The target is the flagellar protein FliJ from a Spirochaetales bacterium, and the sequence used here may be just one domain of it. The binding site runs along two helices and the loop between them, a surface that mixes charged and hydrophobic side chains.

Target sequence: MRFRFRLEKVLELRRWEEKQAELVLAAITGECFNLQRQITSIQEERLSALSRRRTQDSVTVLLSLEAYTQRLTKLVETIQVNLDQKLLEREAAQKKYLEAQTKRKVLDKVEEKRRLEFKKAEFQRETKRQDDLNTAAFVRKMKAREGSGG

The starting design is a 93-residue minibinder: DDETDRELRQIRRDLIAVIELLISRVVSNGRSYKMKKRLADRIMGSRGSRRERRRAKRAIAREAIGRLAEVLDTAAKALSQIRQRLERVEARA

Folding the sequences together gives this model.
Amino acid sequence: MRFRFRLEKVLELRRWEEKQAELVLAAITGECFNLQRQITSIQEERLSALSRRRTQDSVTVLLSLEAYTQRLTKLVETIQVNLDQKLLEREAAQKKYLEAQTKRKVLDKVEEKRRLEFKKAEFQRETKRQDDLNTAAFVRKMKAREGSGG
Amino acid sequence: DDETDRELRQIRRDLIAVIELLISRVVSNGRSYKMKKRLADRIMGSRGSRRERRRAKRAIAREAIGRLAEVLDTAAKALSQIRQRLERVEARA
Repeated sequence: MRFRFRLEKVLELRRWEEKQAELVLAAITGECFNLQRQITSIQEERLSALSRRRTQDSVTVLLSLEAYTQRLTKLVETIQVNLDQKLLEREAAQKKYLEAQTKRKVLDKVEEKRRLEFKKAEFQRETKRQDDLNTAAFVRKMKAREGSGG
Repeated sequence: DDETDRELRQIRRDLIAVIELLISRVVSNGRSYKMKKRLADRIMGSRGSRRERRRAKRAIAREAIGRLAEVLDTAAKALSQIRQRLERVEARA
């Protein structure tokens, strides 16, 4: 006899759902990292530009530098808004992934329990089969003694 | 004379530009600070700990102070140059 788990198709579905949720979470996480790197890069350029301000620079140069760094500041603010939104999406995706994982783990535990029950039943059937064979052999031996004794 | 008049007009133009920059950046920084504070309150309201909310608001304030300080430093350098130019024009008169 072979072990059959009656919910195997459901468990396969749960594993697939967990994997899809994991892939979505990974994709959003990658987008968050990319946005953070953009912010960091722009802020480094902004600070570099600010460090180049010189007392001897003309008013035109100083005002042009300020306009440039203000544009970088506004760009960071725009990207930060996008990052904040993506972080909320990541939180939701993480919750969905954990829910799918929990559902799959429940069925894994049910399958494990059924497998142990199957093994126990198989062992009991084999033990009974051996006992029956031993009893039949004993009965034949006793009948052989009666025929020869007598 | 013509050269002095030209220099005084350029000094006036540069001074106005610096003043307009300062006003524009103060307004922009104030608006950005208020917006960031409102957003932090909305996102971290009931979900964040009291300590985390205070840390976020301090970081927003520090950023606003730093950006204003950057603008003031640039303006100070520009005003120093305008002052020097005006002093040279006055010495010729």

Both of its helices touch the target. Each round makes replacements in the working design, the best one so far, and compares the result with it. Every structure here is computed, and so is every verdict on whether binding rises, falls or holds; nothing is measured.

## Round 1: positions 14 and 39

What happens when the binder takes D14Y+L39P? The result is a large predicted loss. Beforehand, D14 rests against target V59 and L39 only grazes target D84, both from the first helix. Afterwards, the binder cannot be placed with confidence. Proline tends to disrupt a helix and tyrosine needs far more room than aspartate, so either could be responsible. Both are discarded.

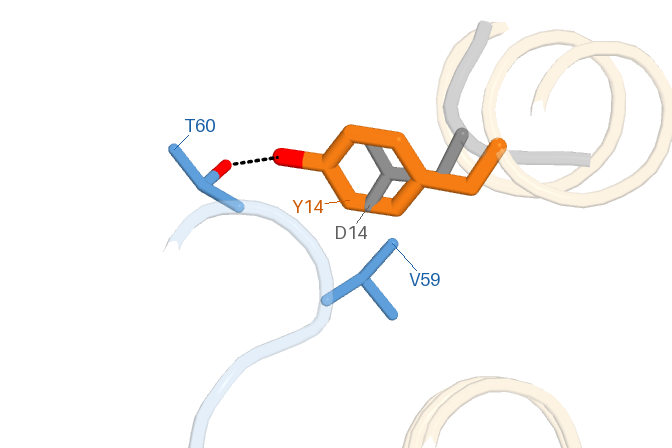
Binder replacement D14Y beside target V59 and T60, with the old side chain in gray, the new one in orange and target residues in blue. Each close-up shows one of several predicted models, with close polar atoms joined by dashes; some don't hold up in repeat predictions, and the text doesn't count them.

## Round 2: positions 35 and 81

How does M35R+Q81H fare? The pair is predicted to be harmless, but brings no improvement and is not kept. Position 35 has no steady contact with either side chain. In the second helix, Q81 hydrogen-bonds to the backbone of target T55, Q56 and D57. Histidine keeps the bond to D57 and still lies against target S58, which suggests that the full set of bonds is dispensable.

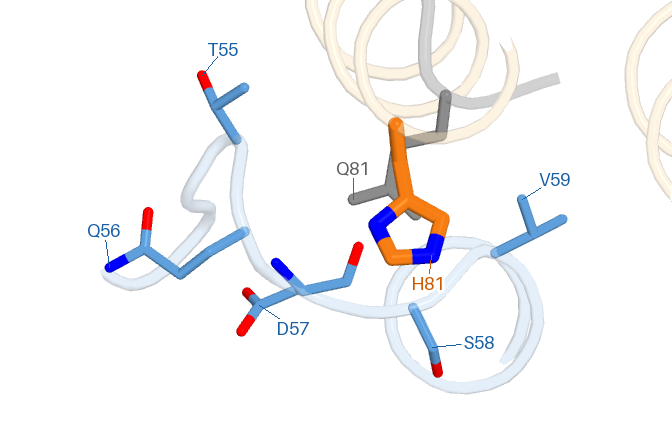
Q81H beside the target stretch from T55 to V59.

## Round 3: positions 19, 28 and 77

Does I19L+S28E+K77I change predicted binding? It gives a gain, and all three replacements enter the working design. Position 19 stays out of contact. Binder S28 hydrogen-bonds to target Q70 and K74, whereas glutamate forms a salt bridge with K74, though it also sits near the like-charged target E77.

Binder K77 lies against target R53, R54 and L62, an awkward setting for a positive charge. Isoleucine covers R53, T55 and L62 without that charge. Either change could outweigh the salt bridge that binder D73 loses with target R53, but their effects cannot be separated.

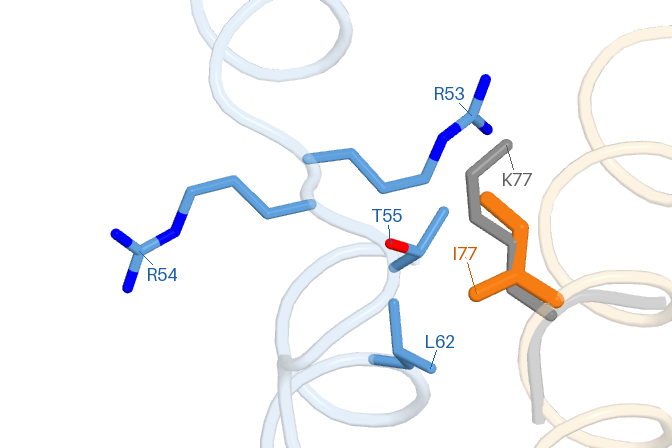
K77I among target R53, R54, T55 and L62.

## Round 4: positions 14 and 85

What comes of D14V+R85Y? This combination is predicted to be very harmful and is set aside. Valine touches target V59 just as aspartate does, while tyrosine loses the faint contact R85 has with the same residue. Farther away, binder E28 and K36 stop packing against target K74 and E77, respectively. These modest shifts do not explain so large a loss.

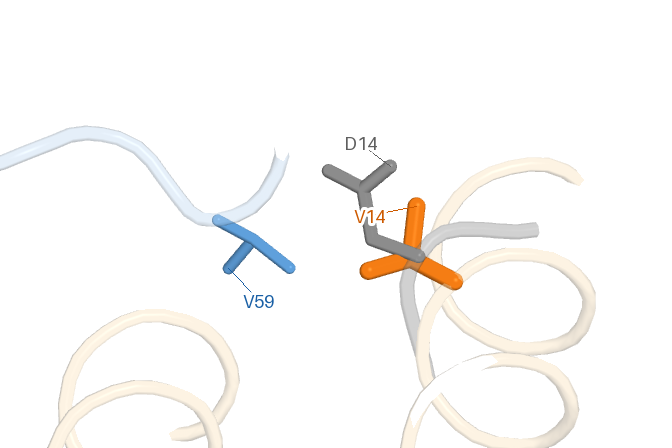
D14V next to target V59.

## Round 5: positions 18 and 28

Is V18L+E28D any different from the working design? Predicted binding is essentially unchanged, so V18 and E28 stay. Position 18 only brushes target L63 with either side chain. At position 28, the shorter aspartate gives up the salt bridge with target K74 and hydrogen-bonds to target Q70 instead. This position seems able to use either polar partner.

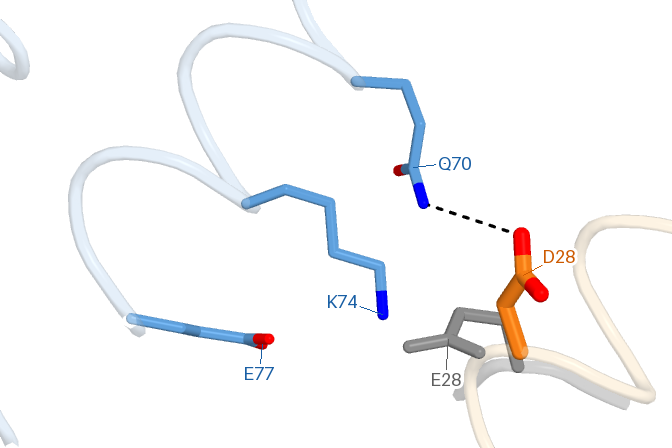
E28D near target Q70, K74 and E77.

## Round 6: positions 14, 25 and 78

Where does D14V+R25Q+A78Y lead? It leads to a heavy predicted loss, and none of it is kept. No reliable binding pose emerges. In the working design, R25 forms a salt bridge with target E66 and lies along target Q70, and neutral glutamine cannot supply that charge. Tyrosine also adds bulk where A78 skims target V59 and L62, while position 14 loses its acid beside V59. Any of these could contribute.

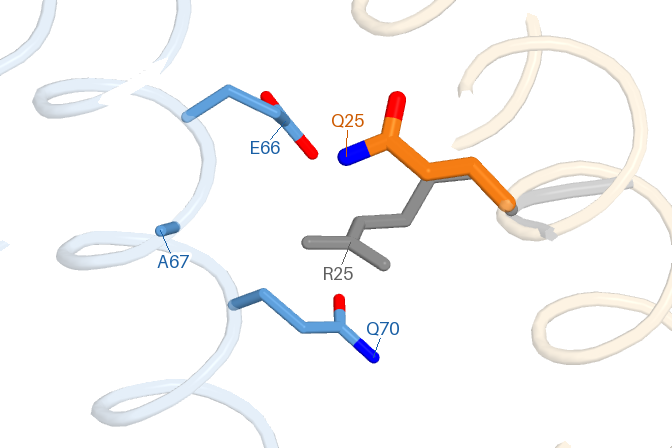
R25Q near target E66, A67 and Q70, with the variant laid onto the earlier design's pose.

## Round 7: position 16

Does I16G matter? It is predicted to be harmless, and the working design stays as it is. Neither isoleucine nor glycine makes a steady contact with the target, although binder E28 stops packing against target K74. Glycine usually destabilizes a helix, but no cost to binding shows in this prediction.

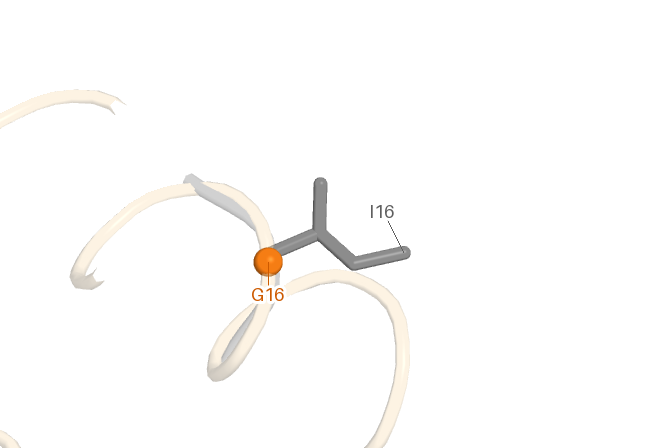
I16G, with no target residue close enough to be drawn.

## Round 8: positions 74 and 81

What does T74I+Q81M do? The pair is predicted to be helpful, and both replacements are carried forward. Binder T74 hydrogen-bonds to target R53 and touches L62. Isoleucine gives up the bond but fits against a wider surface made of target L50, R53, L62 and E66.

Methionine at position 81 likewise trades bonds to the target backbone for packing against S58, V59 and L62. Nearby, binder D73 forms salt bridges with target R53 and R54. Fuller coverage of the exposed hydrophobic residues probably helps, though neither replacement can take the credit alone.

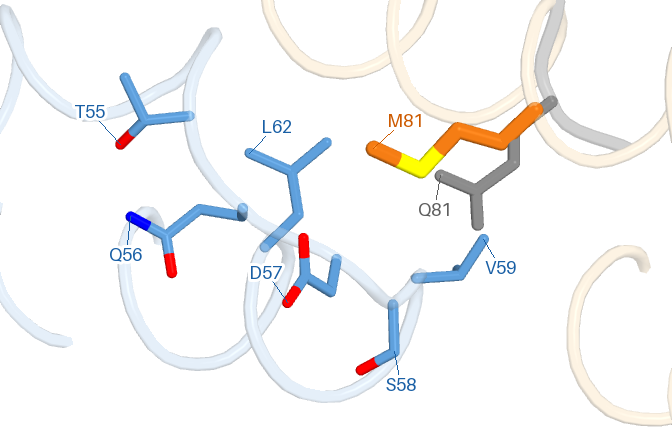
Q81M beside target T55 to V59 and L62.

## Round 9: positions 21 and 32

How does the binder respond to L21F+S32R? Predicted binding falls sharply, and the pair is dropped. Locally, contacts increase: phenylalanine adds target L63 to leucine's contact with E66, and arginine forms a salt bridge with target E77, which serine only brushes. However, binder K36 loses its own bridge to E77, and binder E70 loses both target R46 and L50. The larger side chains may shift the binder enough to spoil existing interactions.

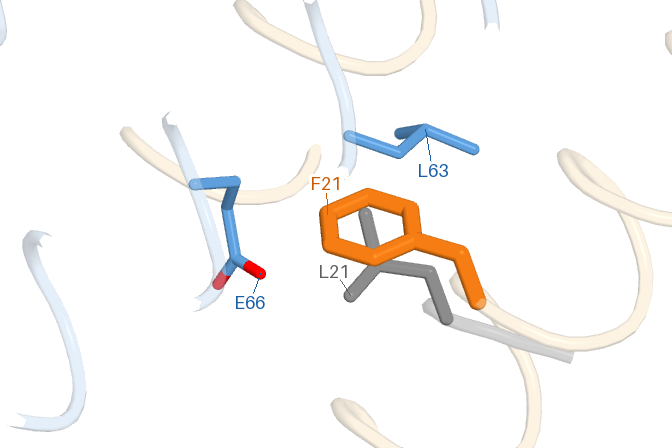
L21F beside target L63 and E66.

## Round 10: positions 14, 28 and 78

What is the effect of D14M+E28D+A78F? A large predicted loss follows, so the working design stands. The variant has no dependable pose. Previously, D14 and A78 both touch target V59, and E28 pairs with target K74. Since E28D is tolerated in round 5, suspicion falls more on the larger side chains at 14 and 78, which may crowd V59.

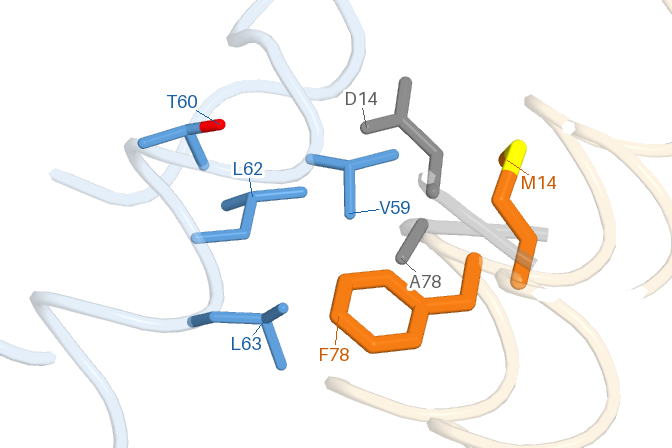
A78F and D14M around target V59, T60, L62 and L63.

## Round 11: position 25

What about R25K on its own? It is predicted to be severely harmful, and arginine stays. R25 packs against target E66 and Q70 and forms a salt bridge with E66, but with lysine the complex can no longer be modelled confidently. Positive charge alone is apparently not enough. Arginine's longer reach and flat guanidinium group probably matter, which would also fit the loss seen with glutamine in round 6.

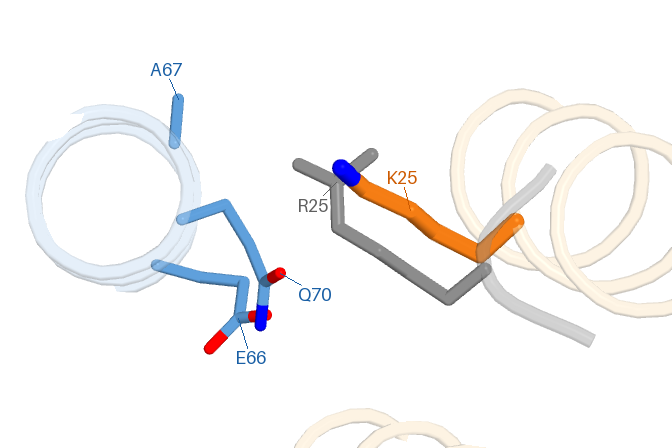
R25K near target E66, A67 and Q70.

## Round 12: positions 18, 70 and 85

How does V18E+E70T+R85Q turn out? It brings a steep predicted loss and is rejected. The binder's placement becomes uncertain. V18 lies against target L63, a poor neighbor for a new charge. Binder E70 pairs with target R46 and touches L50, and threonine is too short and uncharged to copy that. R85 has no steady contact to lose, so the other two replacements are likelier causes.

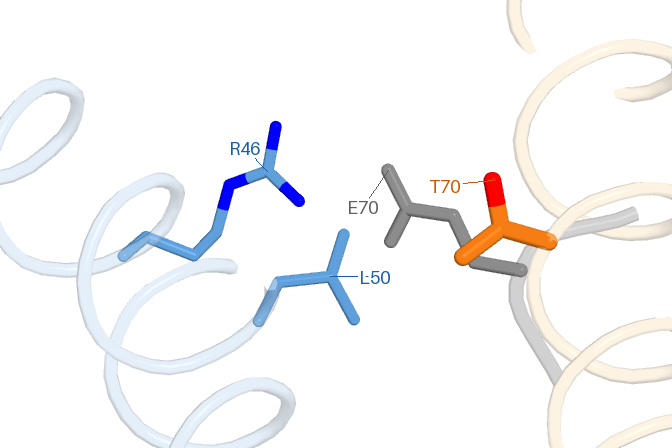
E70T near target R46 and L50, with the variant laid onto the earlier design's pose.

## Round 13: positions 78 and 81

What follows from A78F+M81V? The predicted loss is large, and neither replacement is retained. Alanine touches target V59, and phenylalanine reaches L62 and L63 as well. Valine, however, leaves methionine's place against target S58, V59 and L62 and touches only T55. Binder D73 also loses target R53, and binder E70 loses L50. The ring may wedge the helix away, or valine may simply be too short.

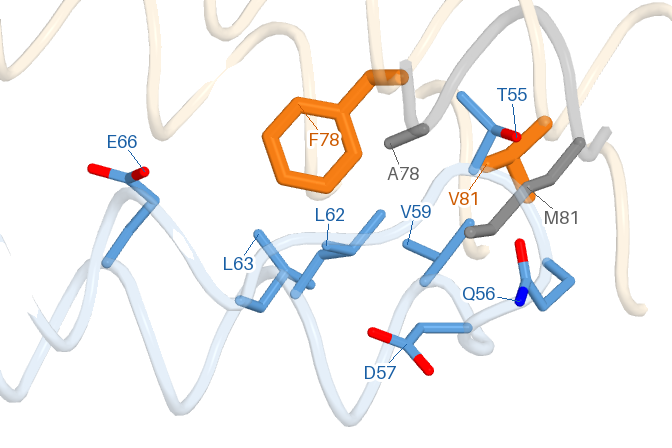
M81V and A78F near target T55, V59, L62 and L63.

## Round 14: position 39

What does L39R bring? It yields a predicted gain and joins the working design. Leucine has no steady contact here, whereas arginine reaches target V81 and forms a salt bridge with target D84. Binder E28 and S32 also gain hydrogen bonds to target Q70 and E77, respectively, although binder R67 loses a bridge to E77. Arginine probably suits this spot because its long stem can lie against valine while its tip meets the acid.

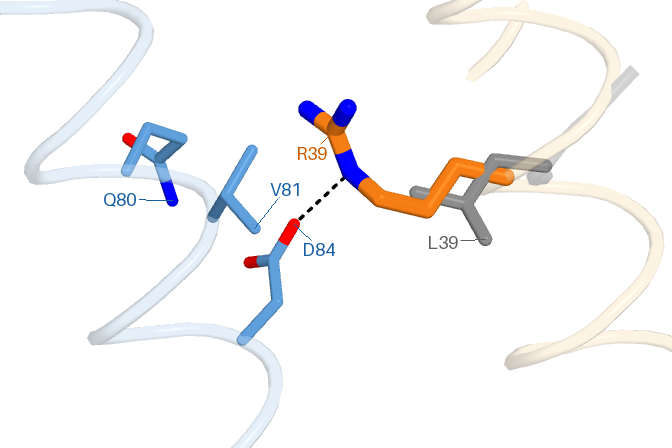
L39R beside target Q80, V81 and D84, with the old binder laid onto the new pose.

## Round 15: positions 14 and 17

Does D14N+A17G shift the balance? The pair is predicted to be neutral and is not adopted. Asparagine touches target V59 as aspartate does, and glycine, like alanine, only grazes target L63. Position 14 therefore seems not to need a negative charge. A small polar side chain may be what suits it, though the tyrosine, valine and methionine variants all carry other replacements too.

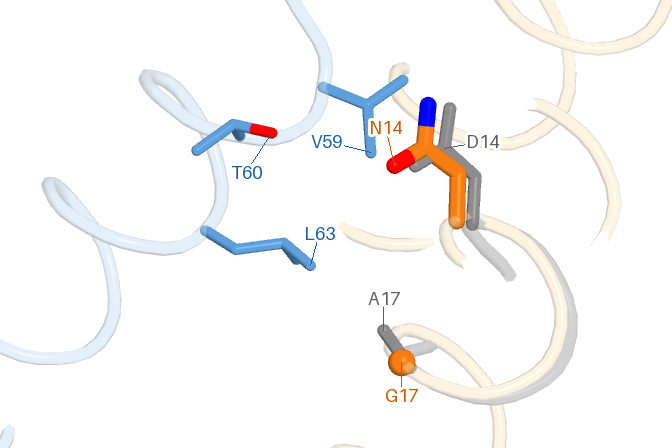
D14N and A17G near target V59, T60 and L63.

## What this target favors

The best design overall comes from round 14 and carries I19L+S28E+L39R+T74I+K77I+Q81M. It shows a large predicted gain over the start, and its interface is modelled with confidence.

Final sequence: DDETDRELRQIRRDLIAVLELLISRVVENGRSYKMKKRRADRIMGSRGSRRERRRAKRAIAREAIGRLAEVLDIAAIALSMIRQRLERVEARA

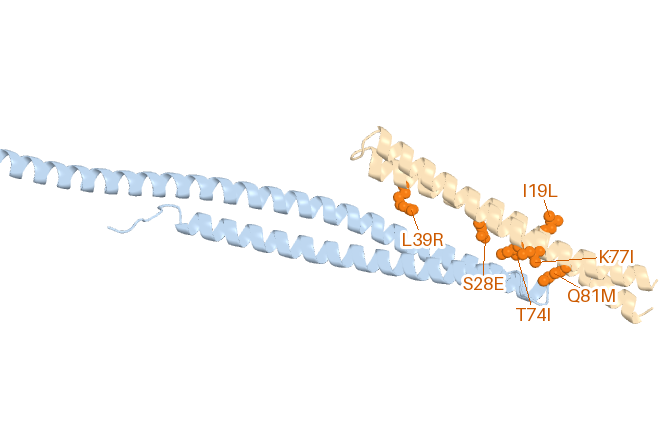
The whole final complex, with the target in pale blue, the binder in pale orange and side chains that differ from the start as orange spheres.

The predictions favor a hydrophobic patch flanked by matched charges. On the binder's second helix, I74, I77 and M81 together cover target L50, V59, L62 and the stem of R53, with small A78 beside them. The acidic binder residues E70 and D73 meet the target's arginines: E70 pairs with R46, and D73 with R53 and R54.

Along the first helix and the following loop, the predictions favor positive side chains facing the target's acids. Binder R25 pairs with E66, K36 with E77, R39 with D84 and R47 with E91. The arginines at 25 and 39 have the clearest support, since each is tested alone. Position 28 accepts either acidic side chain.

The predictions argue most directly against replacing R25, even with lysine. They also caution against aromatic rings at 78, hydrophobic or bulky residues at 14, proline at 39, enlarging 21 and 32 together, and charging 18 while removing the acid at 70, though these appear only in combinations. In this run, a new contact is a poor bargain when it comes with the loss of established ones.